# Side-chain replacements in a minibinder against a CheX-like protein

The target is a bacterial chemotaxis phosphatase CheX-like domain-containing protein, possibly a single domain of it.

Target sequence: MANTKKIQELLMNSIFEVFEKMFFVFLEPFDEDIQYDMVTSIKFSGPIKGEIKTYLSRGVASLMVQNMLGLAPKDITDKTLEDCAKEALNMIAGSFLNKLDSAQVFDLSIPEYEGKTGKFNEDKDSNAILNLTFDSDDQYLGISMNLETEQK

Starting minibinder, 90 residues: SEEFIELRIIYLLASASIAQDTLRRPQTQREYESGLKVARRALKAVGEVELEASPEHAPELAQLRAILEDAAERLGKLAAKAKRENARRQ

In silico complex, binder last:
């Protein structure tokens, strides 16, 4: 319980560092189901193992690309959105693991992308220890994290 | 629900951290404006949480309000200064 709350705080801080400080996408906690268009996942291993997934609406991803790369909407391709989603998740995972234990070495996988629409509450991993949803000007972001822990 | 209130308080803590971090070293106009927006949104959210949260959260919410008010004031000044310098270069 207290451990989960601390992990949630560290993940929240990492999400905001990436989305708000680097992509200038501003988030508020949201407590309703969200529709998404893109799923990206990354796995990490080391002292602990886990997986983080991001569930983005196309609108959030497009804004991220416009803010980061300065592209006009007409120049944005599906490949650009995919690359941006992967990079965002890579930065979130790196920031999170550094905050979790900066003295430990973690291996990060290459991010995997799936351009797929769905609904977060229907599609999220039922075994995830954290499920967070956010609203950004009627565009949506979902994040889930699963930890594979050895029994202590 | 109390669970959502707790999540919103964590959100406010993260927002305060981001705003304060923006103040720790020189930033661009856009970065100062971004930090200012974070602080102002969080201040609005503090007011909403104060109305809904149980009294046990009051000291923490008061502290968050003070931090965010100070950050918004300082970021506002820095954003305005950076804007004037950029306008002079145009």
């Amino acid at each position: 319980m207290a451990n989960t709350k601390k992990i949630q705080e560290l993940l929240m801080n990492s999400i905001f560092e990436v989305f708000e400080k680097m992509f200038f996408v501003f988030l508020e906690p949201f407590d309703e189901d969200i529709q998404y268009d893109m799923v990206t996942s990354i796995k990490f291993s080391g002292p602990i193992k886990g997986e983080i997934k991001t569930y983005l609406s196309r609108g959030v991803a497009s804004l991220m690309v416009q803010n980061m790369l300065g592209l006009a909407p007409k120049d944005i391709t599906d490949k650009t959105l995919e690359d941006c989603a992967k990079e965002a998740l890579n930065m979130i995972a790196g920031s999170f693991l550094n905050k979790l234990d900066s003295a430990q070495v973690f291996d990060l996988s290459i991010p995997e992308y799936e351009g797929k629409t769905g609904k977060f509450n229907e599609d999220k991993d039922s075994n995830a220890i954290l499920n967070l949803t956010f609203d950004s000007d009627d565009q949506y972001l979902g994040i889930s994290m699963n930890l594979e822990t050895e029994q202590k | 629900s109390e669970e959502f209130i707790e999540l919103r308080i964590i959100y406010l803590l993260a927002s305060a951290s981001i705003a304060q971090d923006t103040l720790r070293r020189p930033q661009t106009q856009r970065e100062y404006e971004s930090g200012l927006k974070v602080a102002r949104r969080a201040l609005k959210a503090v007011g909403e949480v104060e109305l809904e949260a149980s009294p046990e959260h009051a000291p923490e919410l008061a502290q968050l309000r003070a931090i965010l008010e100070d950050a918004a004031e300082r970021l506002g000044k820095l954003a305005a200064k950076a804007k004037r310098e950029n306008a002079r270069r145009q």

The site on the target combines a helical face, carrying E9, M12, N13, F16, E17, E20 and K21, with a loop running through F24, F26, E28, P29, F30 and D31. The binder's first helix lies along the helical face and reaches the far end of the loop, while its second helix covers the target's F24 and F26.

The structures here are computed, and every effect on binding is a prediction drawn from them, with nothing measured. Each mutant is compared with the parent, meaning the best design so far.

## R41Y

Problem: Binder R41, in the second helix, forms a salt bridge with target E28, rests against F26 and hydrogen-bonds to its backbone. What happens with tyrosine here?

Solution: The mutant underperforms in silico, so R41 stays. It cannot be placed reliably on the target. Tyrosine lacks a positive charge and probably cannot reproduce arginine's combination of polar contacts.

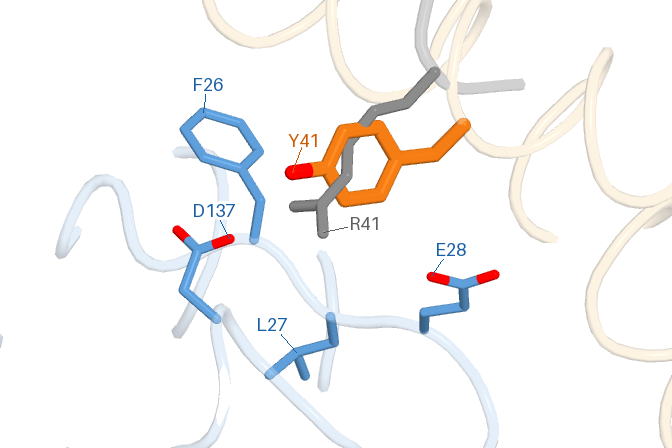
R41Y beside target F26, L27, E28 and D137, with the old side chain gray, the new one orange and target residues blue. These views use one predicted model apiece and draw its polar contacts as dashes; the text follows the consensus of the predictions, so the two can differ.

## D21N

Problem: Binder D21, in the first helix, makes a salt bridge with target K21. How does asparagine, similar in shape but neutral, compare?

Solution: This mutant is predicted to bind more weakly and is set aside. Its position on the target is uncertain, so the loss of the charge pair is only a possible explanation.

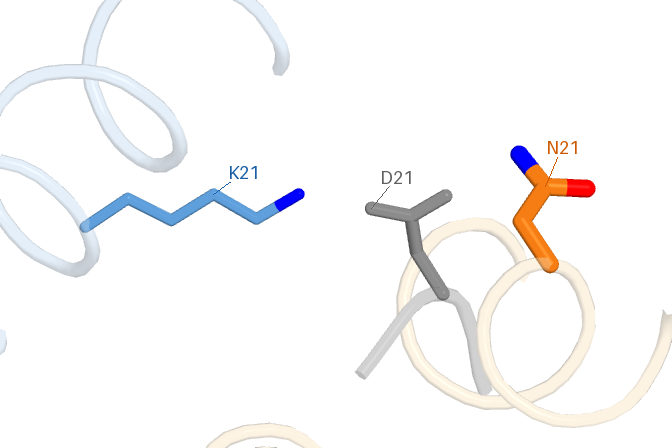
D21N with target K21.

## A14S

Problem: Binder A14 sits in the first helix against target M12, N13 and F16. What does adding a hydroxyl do?

Solution: The modelled interface improves greatly, and A14S is carried forward. Serine keeps the contact with target F16 and hydrogen-bonds to N13, which may account for the gain in this parent. Other contacts shift too: binder L7 reaches target Q8, while binder Y11 loses a hydrogen bond to the backbone of target L27.

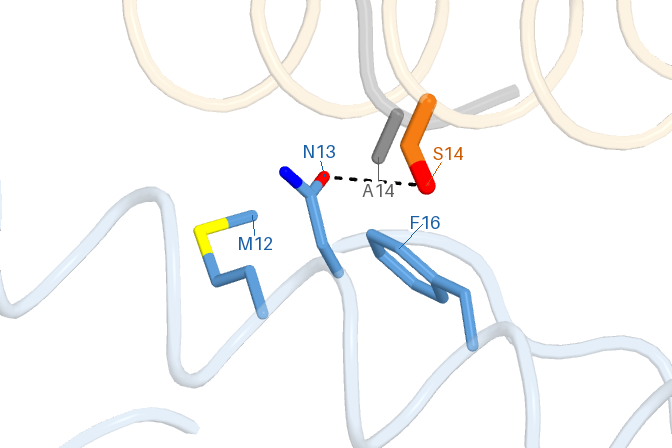
A14S among target M12, N13 and F16.

## E33Y

Problem: Binder E33, in the second helix, has no lasting contact with the target. Does tyrosine change anything?

Solution: The replacement is predicted to be damaging, and the parent stands. Tyrosine makes no lasting contact either, so the interface does not explain the result.

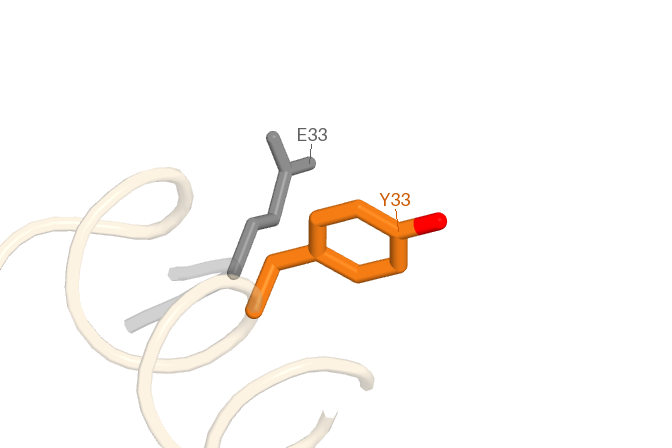
E33Y, with no target residue near enough to draw.

## F4Q

Problem: Binder F4, early in the first helix, lies against target loop residues P29, F30 and D31. How does glutamine fare?

Solution: Binding is predicted to be much weaker, so F4 remains. Glutamine only grazes target D31. Binder R8 gains a salt bridge to that residue, but binder L7 loses target Q8 and M12, and binder Y11 loses target E28. In this parent, the ring appears to steady the neighbouring packing.

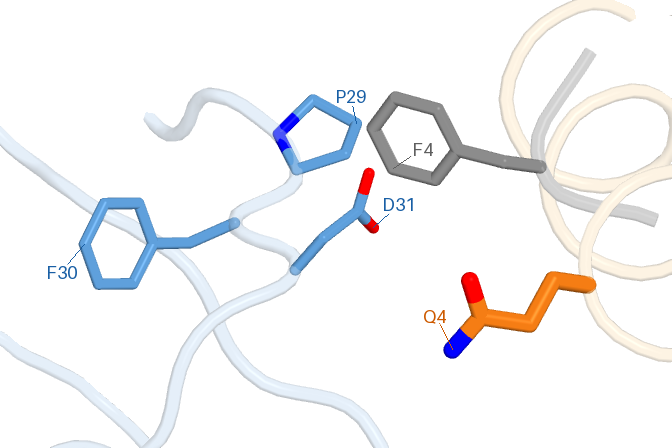
F4Q beside target P29, F30 and D31.

## I18Q

Problem: Binder I18, in the first helix, nestles against target F16 and E17. What follows from putting glutamine there?

Solution: The modelled interface deteriorates sharply, and I18 is kept. Glutamine makes only glancing contact with target F16, E17 and E20. A flexible polar side chain probably covers this aromatic patch less well than a compact hydrophobic one.

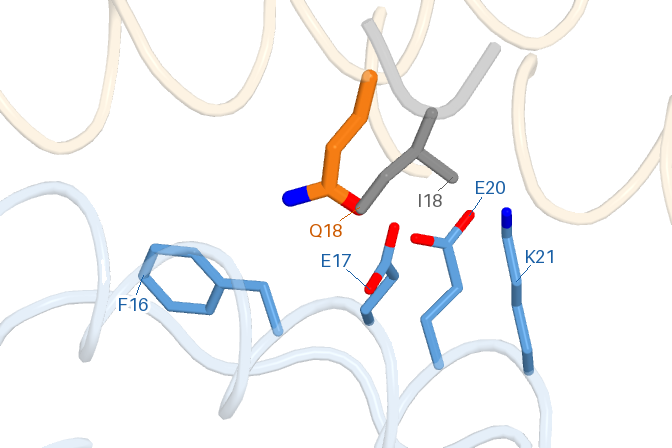
I18Q with target F16, E17, E20 and K21.

## Y11L

Problem: Binder Y11, in the first helix, spans target F16 on the helical face and E28 and P29 in the loop. What is the effect of leucine?

Solution: The mutant underperforms by a wide margin in silico and is dropped. No dependable bound arrangement emerges. Leucine is hydrophobic, but it may lack the reach and flat surface needed to touch both parts of the site.

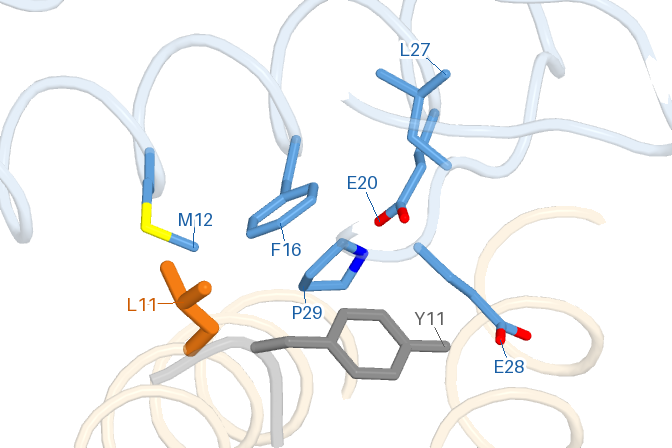
Y11L laid onto the parent's pose, with target M12, F16, E20, L27, E28 and P29.

## L13R

Problem: Binder L13, in the first helix, does not consistently touch the target. What does arginine do in its place?

Solution: This mutant is predicted to bind far more tightly and becomes the parent. R13 forms a salt bridge with target E9, although binder S14 loses its hydrogen bond to target N13. The long, positive side chain likely helps by pairing with an acidic group that leucine cannot engage.

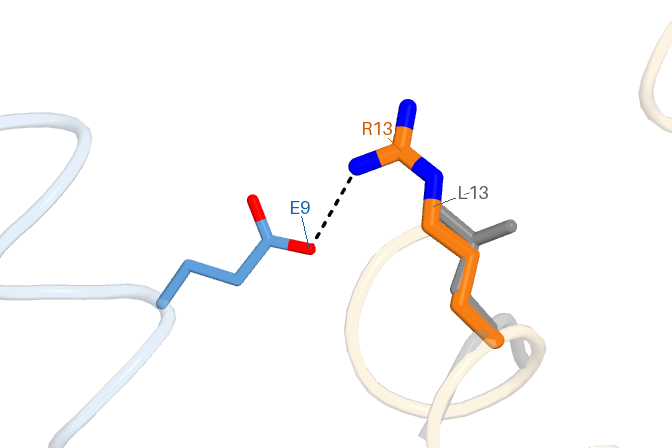
L13R with target E9.

## F4Q alongside R13 and S14

Problem: Binder F4 still rests on target P29, F30 and D31. How does glutamine compare now that the parent carries R13?

Solution: Here the replacement is predicted to be tolerated, with no clear gain, so F4 stays. Glutamine sits against target D31, binder R8 hydrogen-bonds to the backbone of target P29, and binder L7 loses target P29 and L132. Perhaps the R13 salt bridge makes the helix less reliant on the ring. The cost of a replacement can depend on the rest of the sequence.

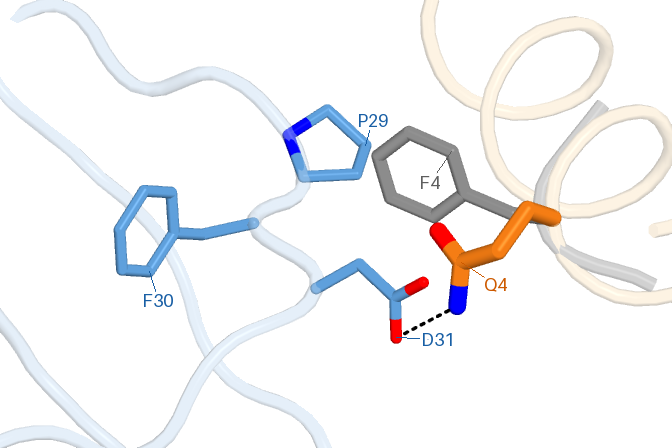
F4Q near target P29, F30 and D31.

## I18Y

Problem: Binder I18 now touches target F16, E17 and K21. What happens with the larger, aromatic tyrosine?

Solution: Weaker binding is predicted, and the parent is unchanged. Tyrosine meets target E20, K21 and F26, leaving F16 and E17. The second helix gains polar contacts with target N67 and D137, but binder K37 and R41 lose their packing against target F26. As with glutamine, poorer coverage of target F16 is a plausible cause.

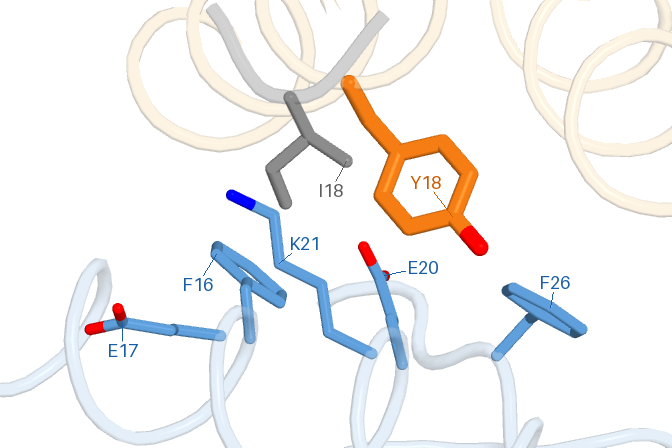
I18Y among target F16, E17, E20, K21 and F26.

## R30H

Problem: Binder R30, in the second helix, leans on target F24. How does histidine perform?

Solution: The mutant matches the parent in silico, near enough, and R30 is retained. Histidine also lies against target F24, suggesting that this contact needs some side-chain surface more than it needs arginine's charge.

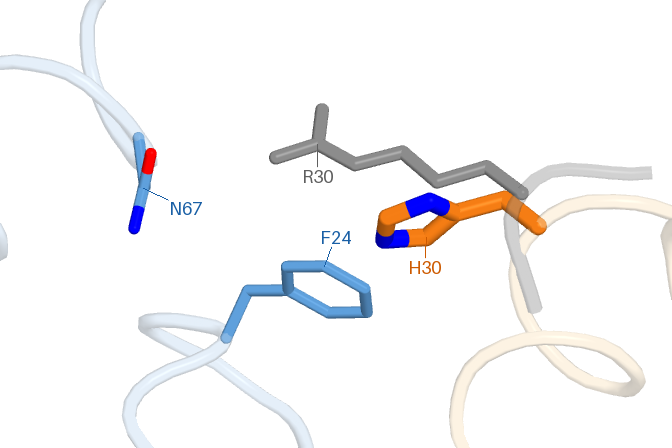
R30H with target F24 and N67.

## V38G

Problem: Binder V38, in the second helix, contacts target E20 and F26. What results from removing its side chain?

Solution: The replacement is predicted to be advantageous, and G38 joins R13 and S14 in the parent. Glycine only brushes target F26, so no new contact explains the gain. Less bulk might let the helix settle more comfortably against the loop, even though glycine usually destabilizes helices.

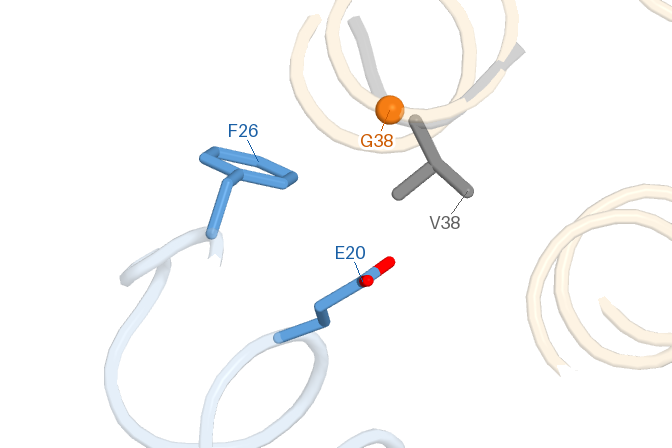
V38G beside target E20 and F26.

## R13K

Problem: Binder R13 pairs with target E9. Does it matter if lysine supplies the charge?

Solution: Predicted binding is about the same, so R13 stays. Lysine forms the same salt bridge, which suggests that a positive charge on a long side chain is the useful feature.

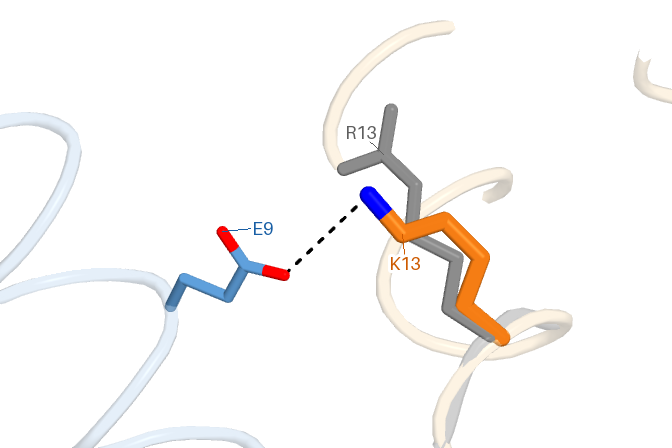
R13K with target E9.

## S14T

Problem: In the current parent, binder S14 touches only target F16. What does threonine's extra methyl group do?

Solution: The modelled interface holds level, and S14 is kept. Threonine contacts target F16 and N13 and hydrogen-bonds to the latter, while binder R8 and I18 reach target P29 and E20, respectively. Additional contacts need not make a better design.

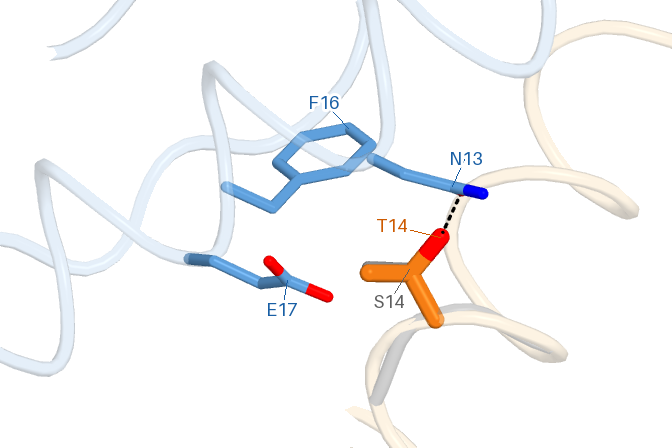
S14T with target N13, F16 and E17.

## S14A

Problem: Binder S14 rests against target F16. What happens on returning to the starting alanine, with R13 and G38 present?

Solution: The reversal is predicted to be tolerated, leaving the parent in place. Alanine keeps the contact with target F16. Serine's hydrogen bond to target N13 is already absent from this parent, which may be why the hydroxyl is now dispensable.

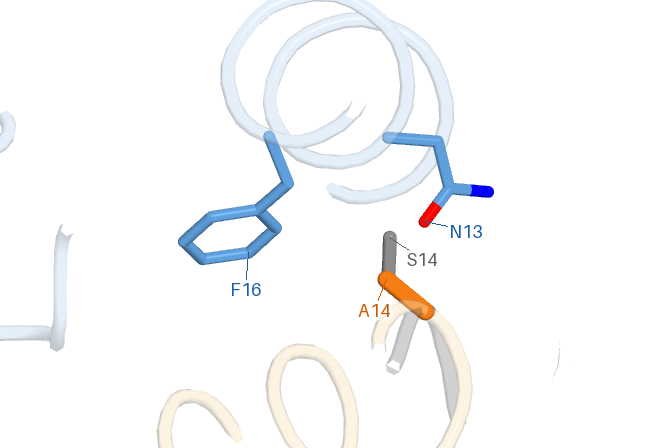
S14A beside target N13 and F16.

## D21W

Problem: Binder D21 still forms its salt bridge with target K21. How does a bulky, uncharged tryptophan fare?

Solution: Mutant and parent perform about equally in silico, and D21 remains. Tryptophan lies against target K21. Its broad ring may make up for the lost charge pair through packing, which the small asparagine could not readily offer in the starting design.

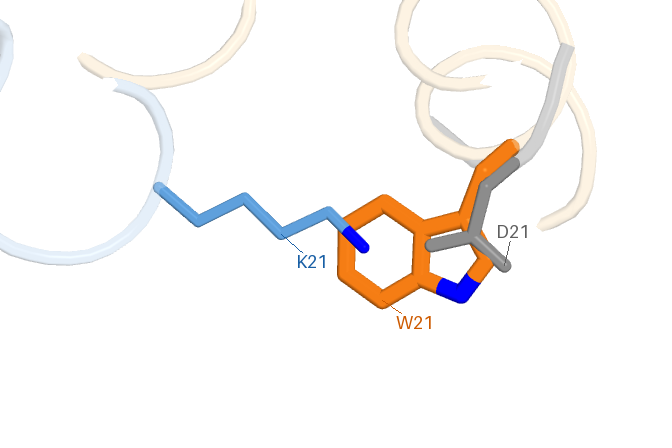
D21W with target K21.

## The resulting design

The best design overall carries L13R, A14S and V38G. It far outperforms the start in silico, and its interface is modelled with confidence.

Final sequence: SEEFIELRIIYLRSSASIAQDTLRRPQTQREYESGLKGARRALKAVGEVELEASPEHAPELAQLRAILEDAAERLGKLAAKAKRENARRQ

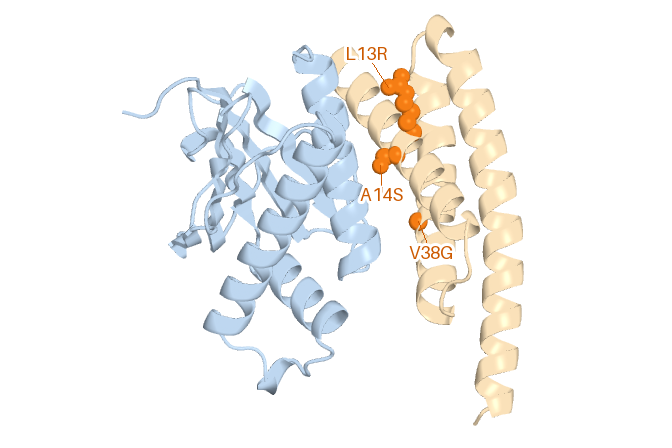
The whole final complex, with the target pale blue, the binder pale orange and side chains that differ from the start as orange spheres.

## What this target wants from a binder

The predictions favor a hydrophobic centre around target F16, covered by an aromatic residue at binder position 11, a compact nonpolar one at 18 and a small one at 14. Serine helps at 14 in the starting background, while alanine and threonine do about as well in the final one. Binder L7 and I10 cover target M12, though neither is varied here. Phenylalanine is the safer choice at binder position 4, where its importance depends on the parent.

Around this centre, the predictions favor complementary charges: arginine or lysine at binder position 13 for target E9, and arginine at 41 for target E28, D137 and the F26 backbone. Binder position 21 can meet target K21 with either aspartate's charge or tryptophan's surface. Near the target's F24 and F26, binder position 30 accepts arginine or histidine, and 38 does better with glycine than valine.

The binder replacements to avoid most, according to the models, are leucine at 11 and glutamine at 18, along with glutamine at 4 when R13 is absent. Tyrosine at 18, 33 or 41 and asparagine at 21 are also predicted to weaken binding.